Q: How can a small helical binder cover a site where greasy leucine, isoleucine and phenylalanine side chains lie among polar and charged groups that need partners once water is displaced? The target is a bacterial tetratricopeptide repeat protein, and the binder has 64 residues.

Target: MEAVSLALQLCIQGTEAEYQHRPDDARALYQQAWNSATDDYEACIAAHYVARFQDTPEETFRWNQEALNRADAVNDERVKAFYPSLYVNMGKSYEELGKVEEAKRFYALAAELGLEHQG

Starting binder: SDDDDDEFAYEVLNDIPWLAEQAEGREQAIEFLERFLEYVPDLSDEVREAFREMIEEYREILEQ

A: The structures here are modeled, so every effect on binding is a prediction rather than a measurement. From the binder's first helix, Trp18 lies against target Ile45, His48, Phe82, Ser85 and Leu86. Binder Asp15 hydrogen-bonds to target His48, Tyr49 and Ser85, and binder Glu11 pairs with target Arg52 and Lys92. The second helix runs along target Val4, Ile12, Glu16 and Tyr19.

Q: With that as the parent sequence, what does W18T+Q28M+Y39K+P41Y do?

A: Computed binding goes down. No reliable pose emerges, so any explanation is an inference. Threonine is probably too small to cover the surface under binder Trp18, though the mutations also alter the residues facing target Val4 and Tyr19.

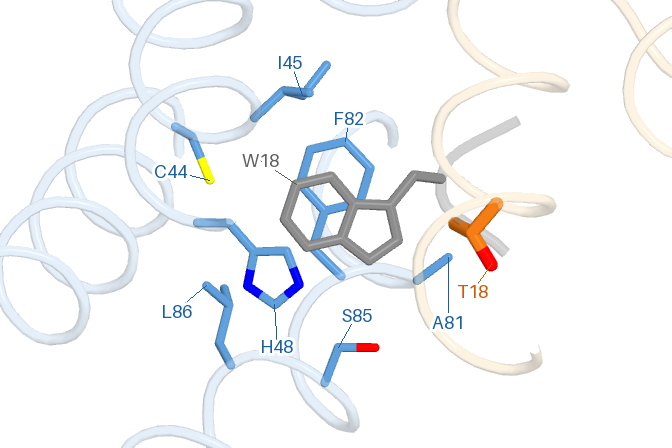
W18T overlaid on the parent pose near target Ile45, His48 and Phe82, with the old side chain gray, the new one orange and target residues blue. Each close-up shows one of several predicted models, with close polar atoms joined by dashes; the text counts only contacts that most of the models share.

Q: How about D15L+L19F+E21D?

A: It comes out far behind in the prediction, with no settled placement. Leucine cannot make the hydrogen bonds of binder Asp15, which is a plausible cause, but its effect cannot be separated from the other mutations.

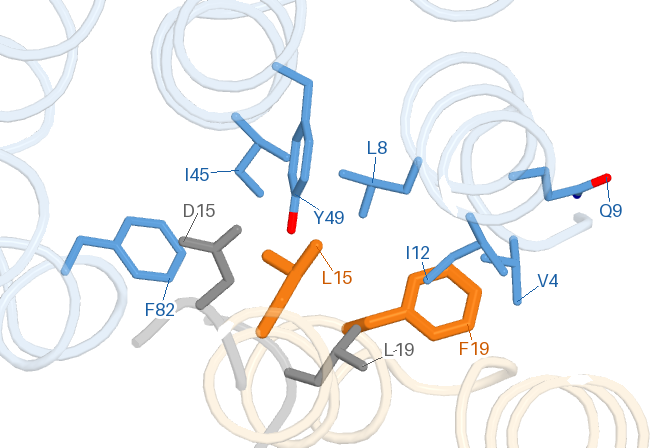
D15L and L19F beside target Leu8, Ile12, Ile45 and Tyr49.

Q: And L19F+Q22T+E24G+Q28L?

A: This is a large predicted gain, and it becomes the parent sequence. Where binder Leu19 touches target Leu8 and Ile12, Phe19 also reaches Cys11, Ile45 and Tyr49. On the second helix, binder Leu28 keeps glutamine's contact with target Val4 and adds Gln9 and Ile12. Binder Thr22 gives up a hydrogen bond to target Tyr41 and rests against Glu2, while binder position 24 stays peripheral.

Elsewhere, binder Trp18 gains a backbone hydrogen bond to target Tyr41, and binder Glu11 loses target Lys92. Broader nonpolar burial probably outweighs the lost polar contacts, although no single mutation can take the credit.

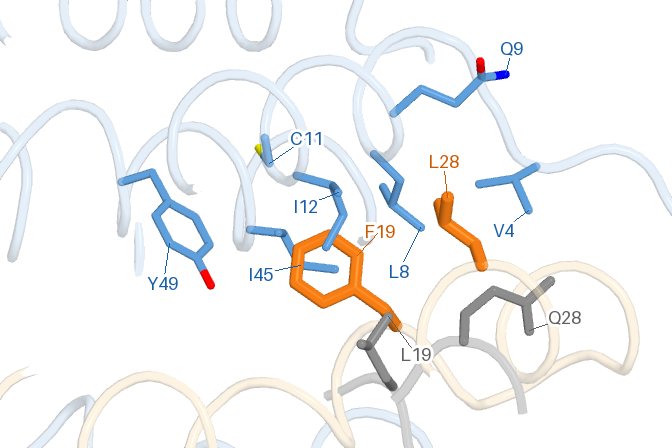
L19F and Q28L with target Val4, Leu8, Cys11, Ile12, Ile45 and Tyr49.

Q: What happens with E11D+A23G+E27I+L28E?

A: Computed binding drops sharply, and the binder's position is uncertain. Glutamate at binder position 28 would put a charge against nonpolar target Val4 and Ile12, and the shorter binder Asp11 may struggle to reach target Arg52. Glycine could also loosen the second helix.

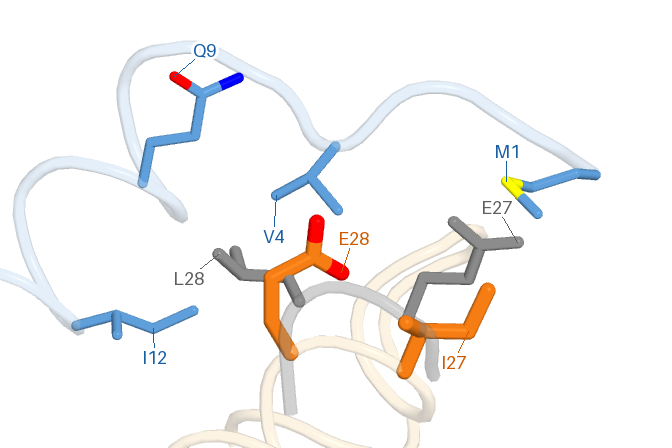
L28E and E27I near target Met1, Val4, Gln9 and Ile12.

Q: What about E27R alone?

A: It comes out behind in the prediction. Binder Glu27 touches target Met1, whereas arginine forms a salt bridge with target Glu2. Meanwhile, binder Glu11 loses its bridge to target Arg52, and binder Glu21 leaves target Arg78. The new pair at the edge apparently fails to repay those losses.

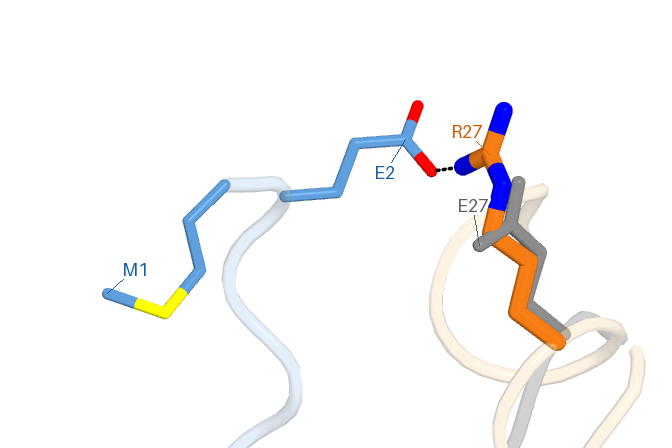
E27R beside target Met1 and Glu2.

Q: How does I16V+F36Y+Y39F+V40F fare?

A: The predicted loss is large, and there is no dependable pose. In the parent sequence, binder Phe36, Tyr39 and Val40 gather around target Tyr19. Moving a hydroxyl and adding a bulky ring may crowd that cluster.

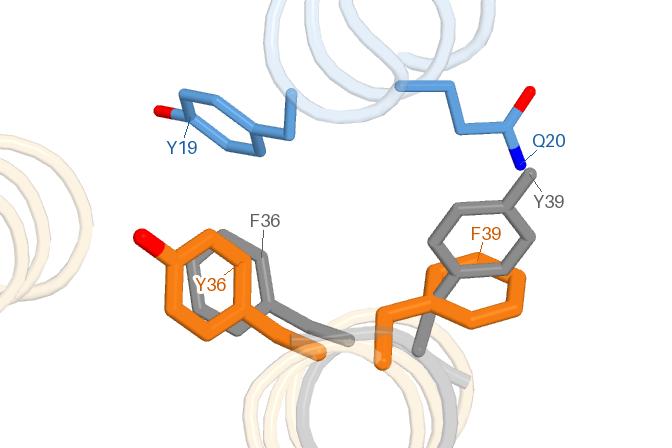
Y39F and F36Y with target Tyr19 and Gln20.

Q: And T22R+G24D+G25R?

A: That design falls far behind in the prediction and finds no clear placement. These small binder residues sit at the turn into the second helix, close to target Glu2 and Val4. Larger, charged side chains may not fit, and the turn may need glycine's flexibility.

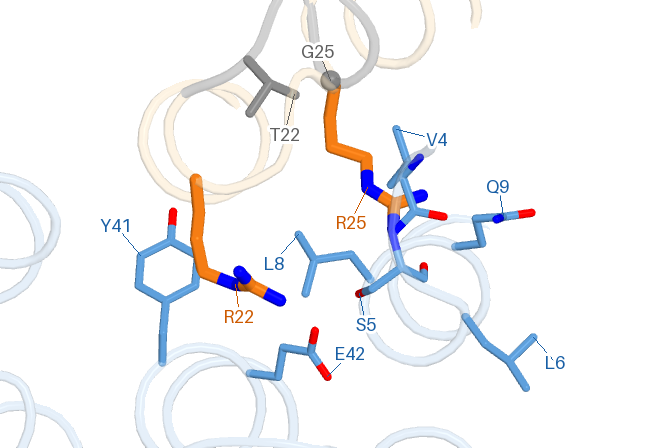
T22R and G25R overlaid on the parent pose near target Val4, Leu8, Tyr41 and Glu42.

Q: What does F8L+E11K+E27Q do?

A: Computed binding goes down, and the binder shifts. Its Phe8 spans target Thr15, Glu18 and Tyr19, but leucine keeps only Tyr19. Binder Lys11 cannot pair with target Arg52 and also settles against Tyr19, while binder Gln27 loses target Met1. Binder Asp15 trades its hydrogen bond to target His48 for bonds to Tyr19 and Tyr49. The ring and the negative charge may both help hold the first helix in register.

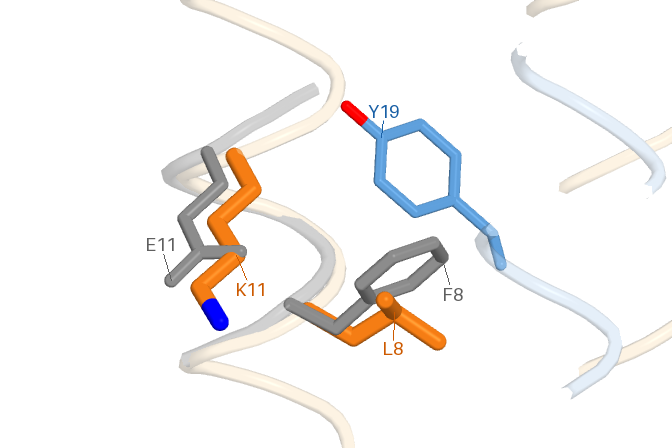
F8L and E11K near target Tyr19, with the old binder overlaid on the new pose.

Q: What about W18Q by itself?

A: It brings a large predicted loss, without a trustworthy pose. Polar glutamine presumably cannot replace the broad ring that lies against target Ile45, His48, Phe82 and Leu86.

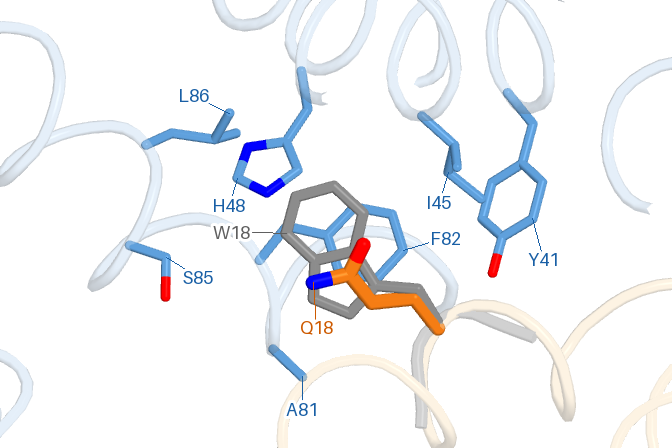
W18Q among target Tyr41, Ile45, His48, Phe82 and Leu86.

Q: And R35K?

A: Computed binding is essentially unchanged, so the parent sequence stays. Binder Arg35 forms a salt bridge with target Glu16, which lysine only grazes, while binder Glu11 regains target Lys92. Either these changes offset each other or the original bridge contributes little.

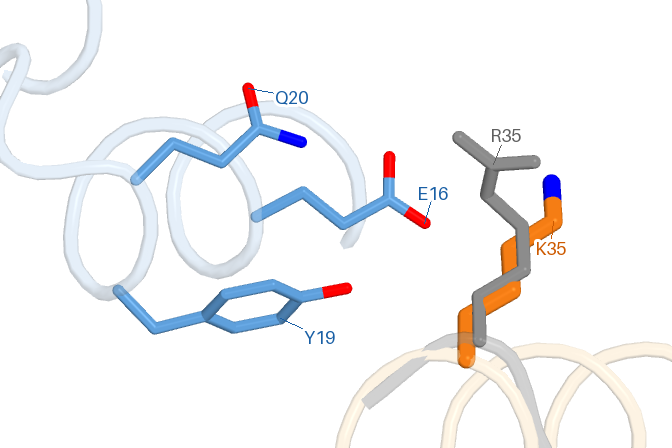
R35K beside target Glu16, Tyr19 and Gln20.

Q: How does F8N+E11D+I16F+E21D turn out?

A: It lands far behind in the prediction, with its docking unresolved. Asparagine removes the binder ring that covers target Thr15 and Tyr19, and the aspartates shorten the reach toward target Arg52 and Arg78. Any of these, or the added bulk at binder position 16, could be responsible.

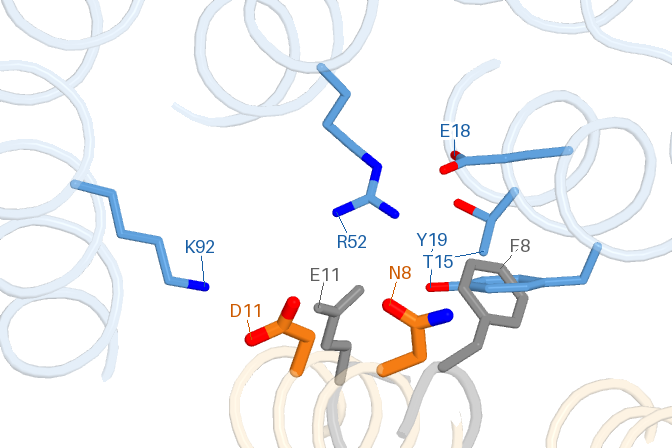
F8N and E11D with target Thr15, Tyr19, Arg52 and Lys92.

Q: What about W18F+F19L+T22D?

A: Computed binding goes down steeply. Binder Phe18 keeps tryptophan's packing partners, though not the backbone hydrogen bond to target Tyr41. Binder Leu19 retreats to target Leu8 and Ile12, and binder Asp22 sets a negative charge near target Glu2. Reduced burial and repulsion look the likelier causes, but neither is isolated.

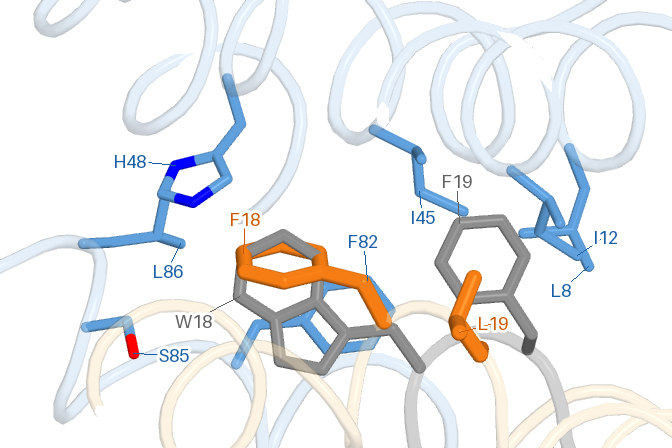
W18F and F19L among target Leu8, Ile12, Ile45, His48 and Phe82.

Q: And I16S+G25N+Y39N?

A: The result is a large predicted loss with no convincing pose. Asparagine would cover less of target Tyr19 and Gln20 than binder Tyr39 does. Binder Ile16 and Gly25 hardly meet the target, so replacing them may instead disturb the binder's own fold.

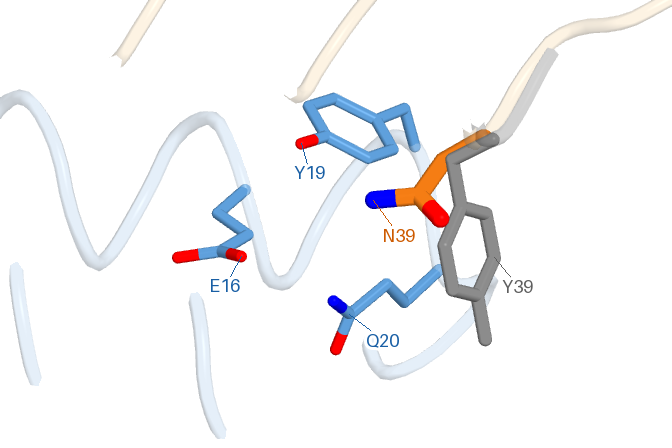
Y39N overlaid on the parent pose near target Glu16, Tyr19 and Gln20.

Q: What does Y10R do?

A: It comes out ahead in the prediction and is carried forward. Neither tyrosine nor arginine at this position on the binder's first helix makes a lasting target contact, so the contacts do not explain the gain.

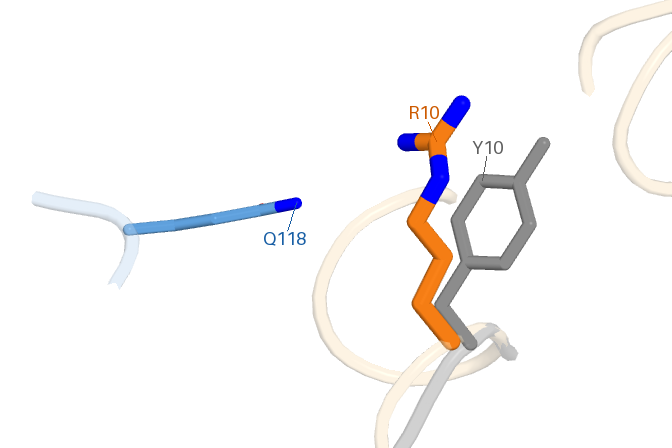
Y10R with target Gln118.

Q: What does W18Q do in this parent sequence?

A: Computed binding falls a long way. Binder Gln18 keeps the backbone hydrogen bond to target Tyr41 and touches Ile45 and Phe82, but loses His48 and Leu86. Binder Asp15 picks up target Tyr49, which apparently cannot make up for the incompletely filled pocket.

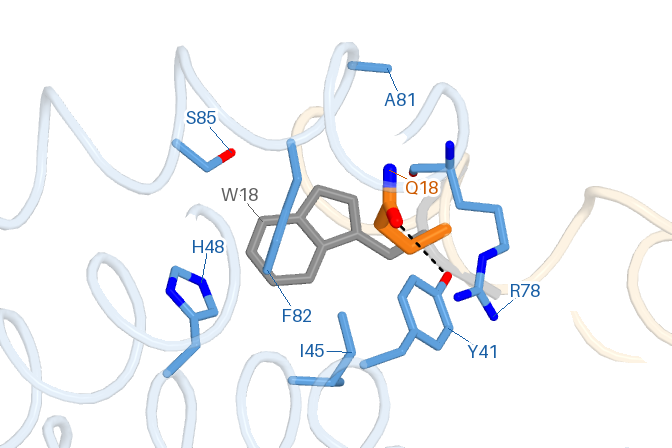
W18Q near target Tyr41, Ile45, His48 and Phe82.

Q: How about A23M?

A: It finishes far behind in the prediction, and no firm pose appears. Binder Ala23, at the start of the second helix, only brushes target Glu2. That contact explains little, but there may be no room for a long side chain.

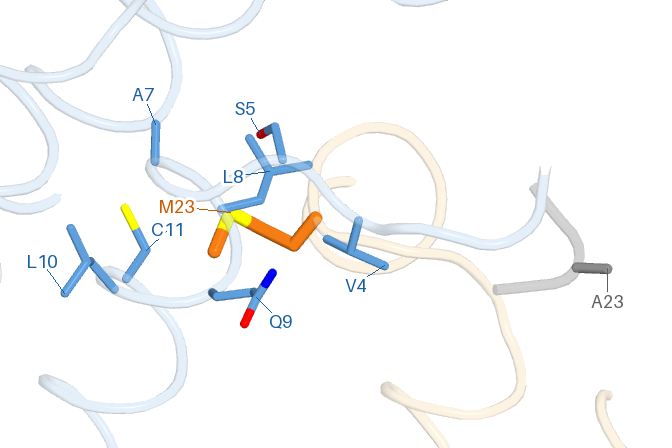
A23M overlaid on the parent pose near target Val4, Ser5, Leu8 and Gln9.

Q: And R10A?

A: The prediction is about level, and binder Arg10 stays. Alanine likewise has no consistent target partner, which suggests that the earlier gain does not depend on a positive charge.

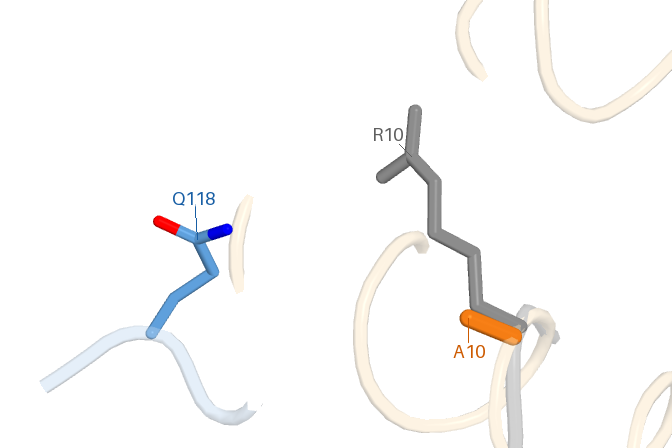
R10A with target Gln118.

Q: What happens with W18F+E21N+Y39K?

A: Computed binding goes up, making this the parent sequence. Binder Phe18 still covers target Ile45, His48, Phe82 and Leu86, but loses the backbone hydrogen bond to Tyr41. In the binder's loop, Asn21 keeps glutamate's contact with target Arg78 and adds hydrogen bonds to that residue's backbone and to target Tyr41. Binder Lys39 holds target Tyr19 but releases Gln20, and binder Pro17 gains target Ala81. The smaller ring and the new loop bonds may complement each other, though their shares are unknown.

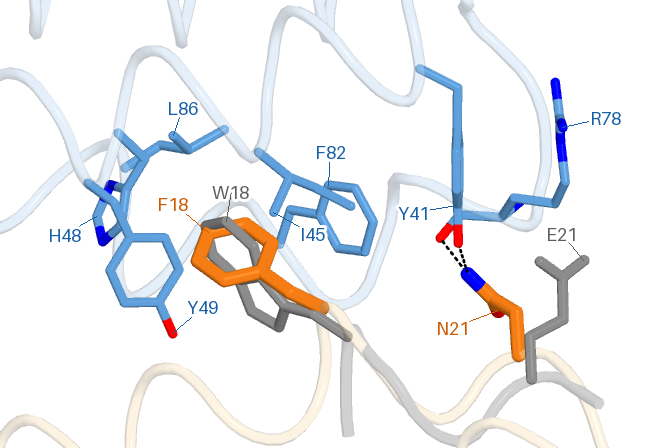
W18F and E21N among target Tyr41, Ile45, His48, Arg78 and Phe82.

Q: What about F18L?

A: That is a large predicted loss. Binder Leu18 touches target Ile45 and Phe82 and gains a backbone hydrogen bond to Tyr41, yet misses His48 and Leu86, just as glutamine does. Binder Asn21 also loses its bond to target Arg78. Being hydrophobic seems insufficient here without the reach of a flat ring.

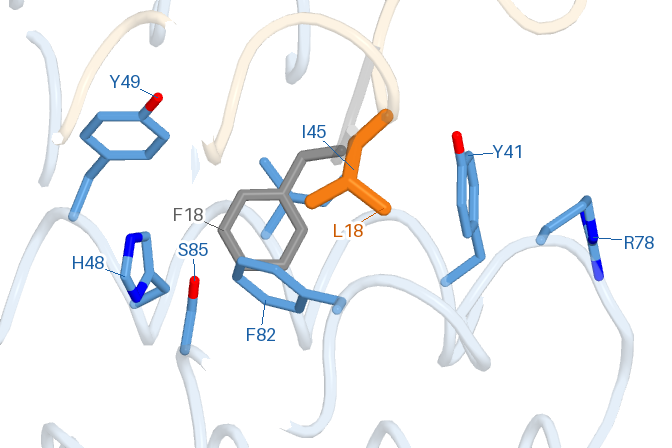
F18L near target Tyr41, Ile45, His48 and Phe82.

Q: Which design is best overall?

A: The one carrying Y10R+W18F+L19F+E21N+Q22T+E24G+Q28L+Y39K. It comes out far ahead of the start in the prediction, with a confidently modeled interface.

Final binder: SDDDDDEFAREVLNDIPFFANTAGGRELAIEFLERFLEKVPDLSDEVREAFREMIEEYREILEQ

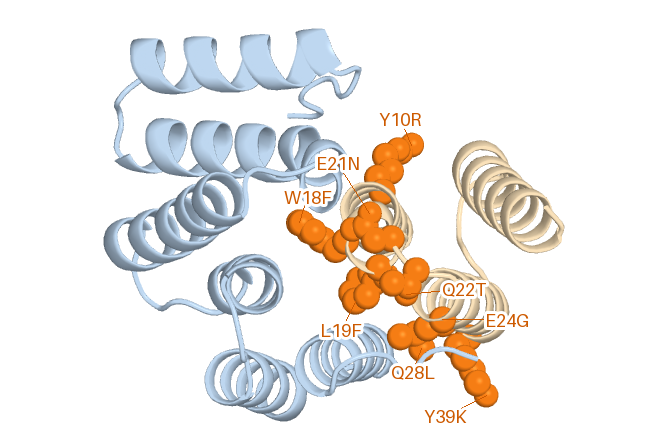
The whole final complex, with the target pale blue, the binder pale orange and side chains that differ from the start as orange spheres.

Q: So what does this target want from a binder?

A: The predictions favor an aromatic ring at binder position 18, spanning target Ile45, His48, Phe82 and Leu86. Beside it, they favor binder Phe19 and Leu28 together over the nonpolar patch of target Val4, Leu8 and Ile12.

Polar partners surround that core in the favored design: binder Asp15 for target His48 and Ser85, binder Glu11 for target Arg52 and Lys92, and binder Asn21 for target Tyr41 and Arg78. Binder Phe8, Phe36, Lys39 and Val40 enclose target Tyr19, while binder positions 10 and 35 allow some variation.

The predictions argue against glutamine or leucine at binder position 18, methionine at 23 and arginine at 27. Less directly, because these mutations come in groups, they discourage removing binder Asp15, placing acids at 22 or 28, and crowding the turn into the second helix.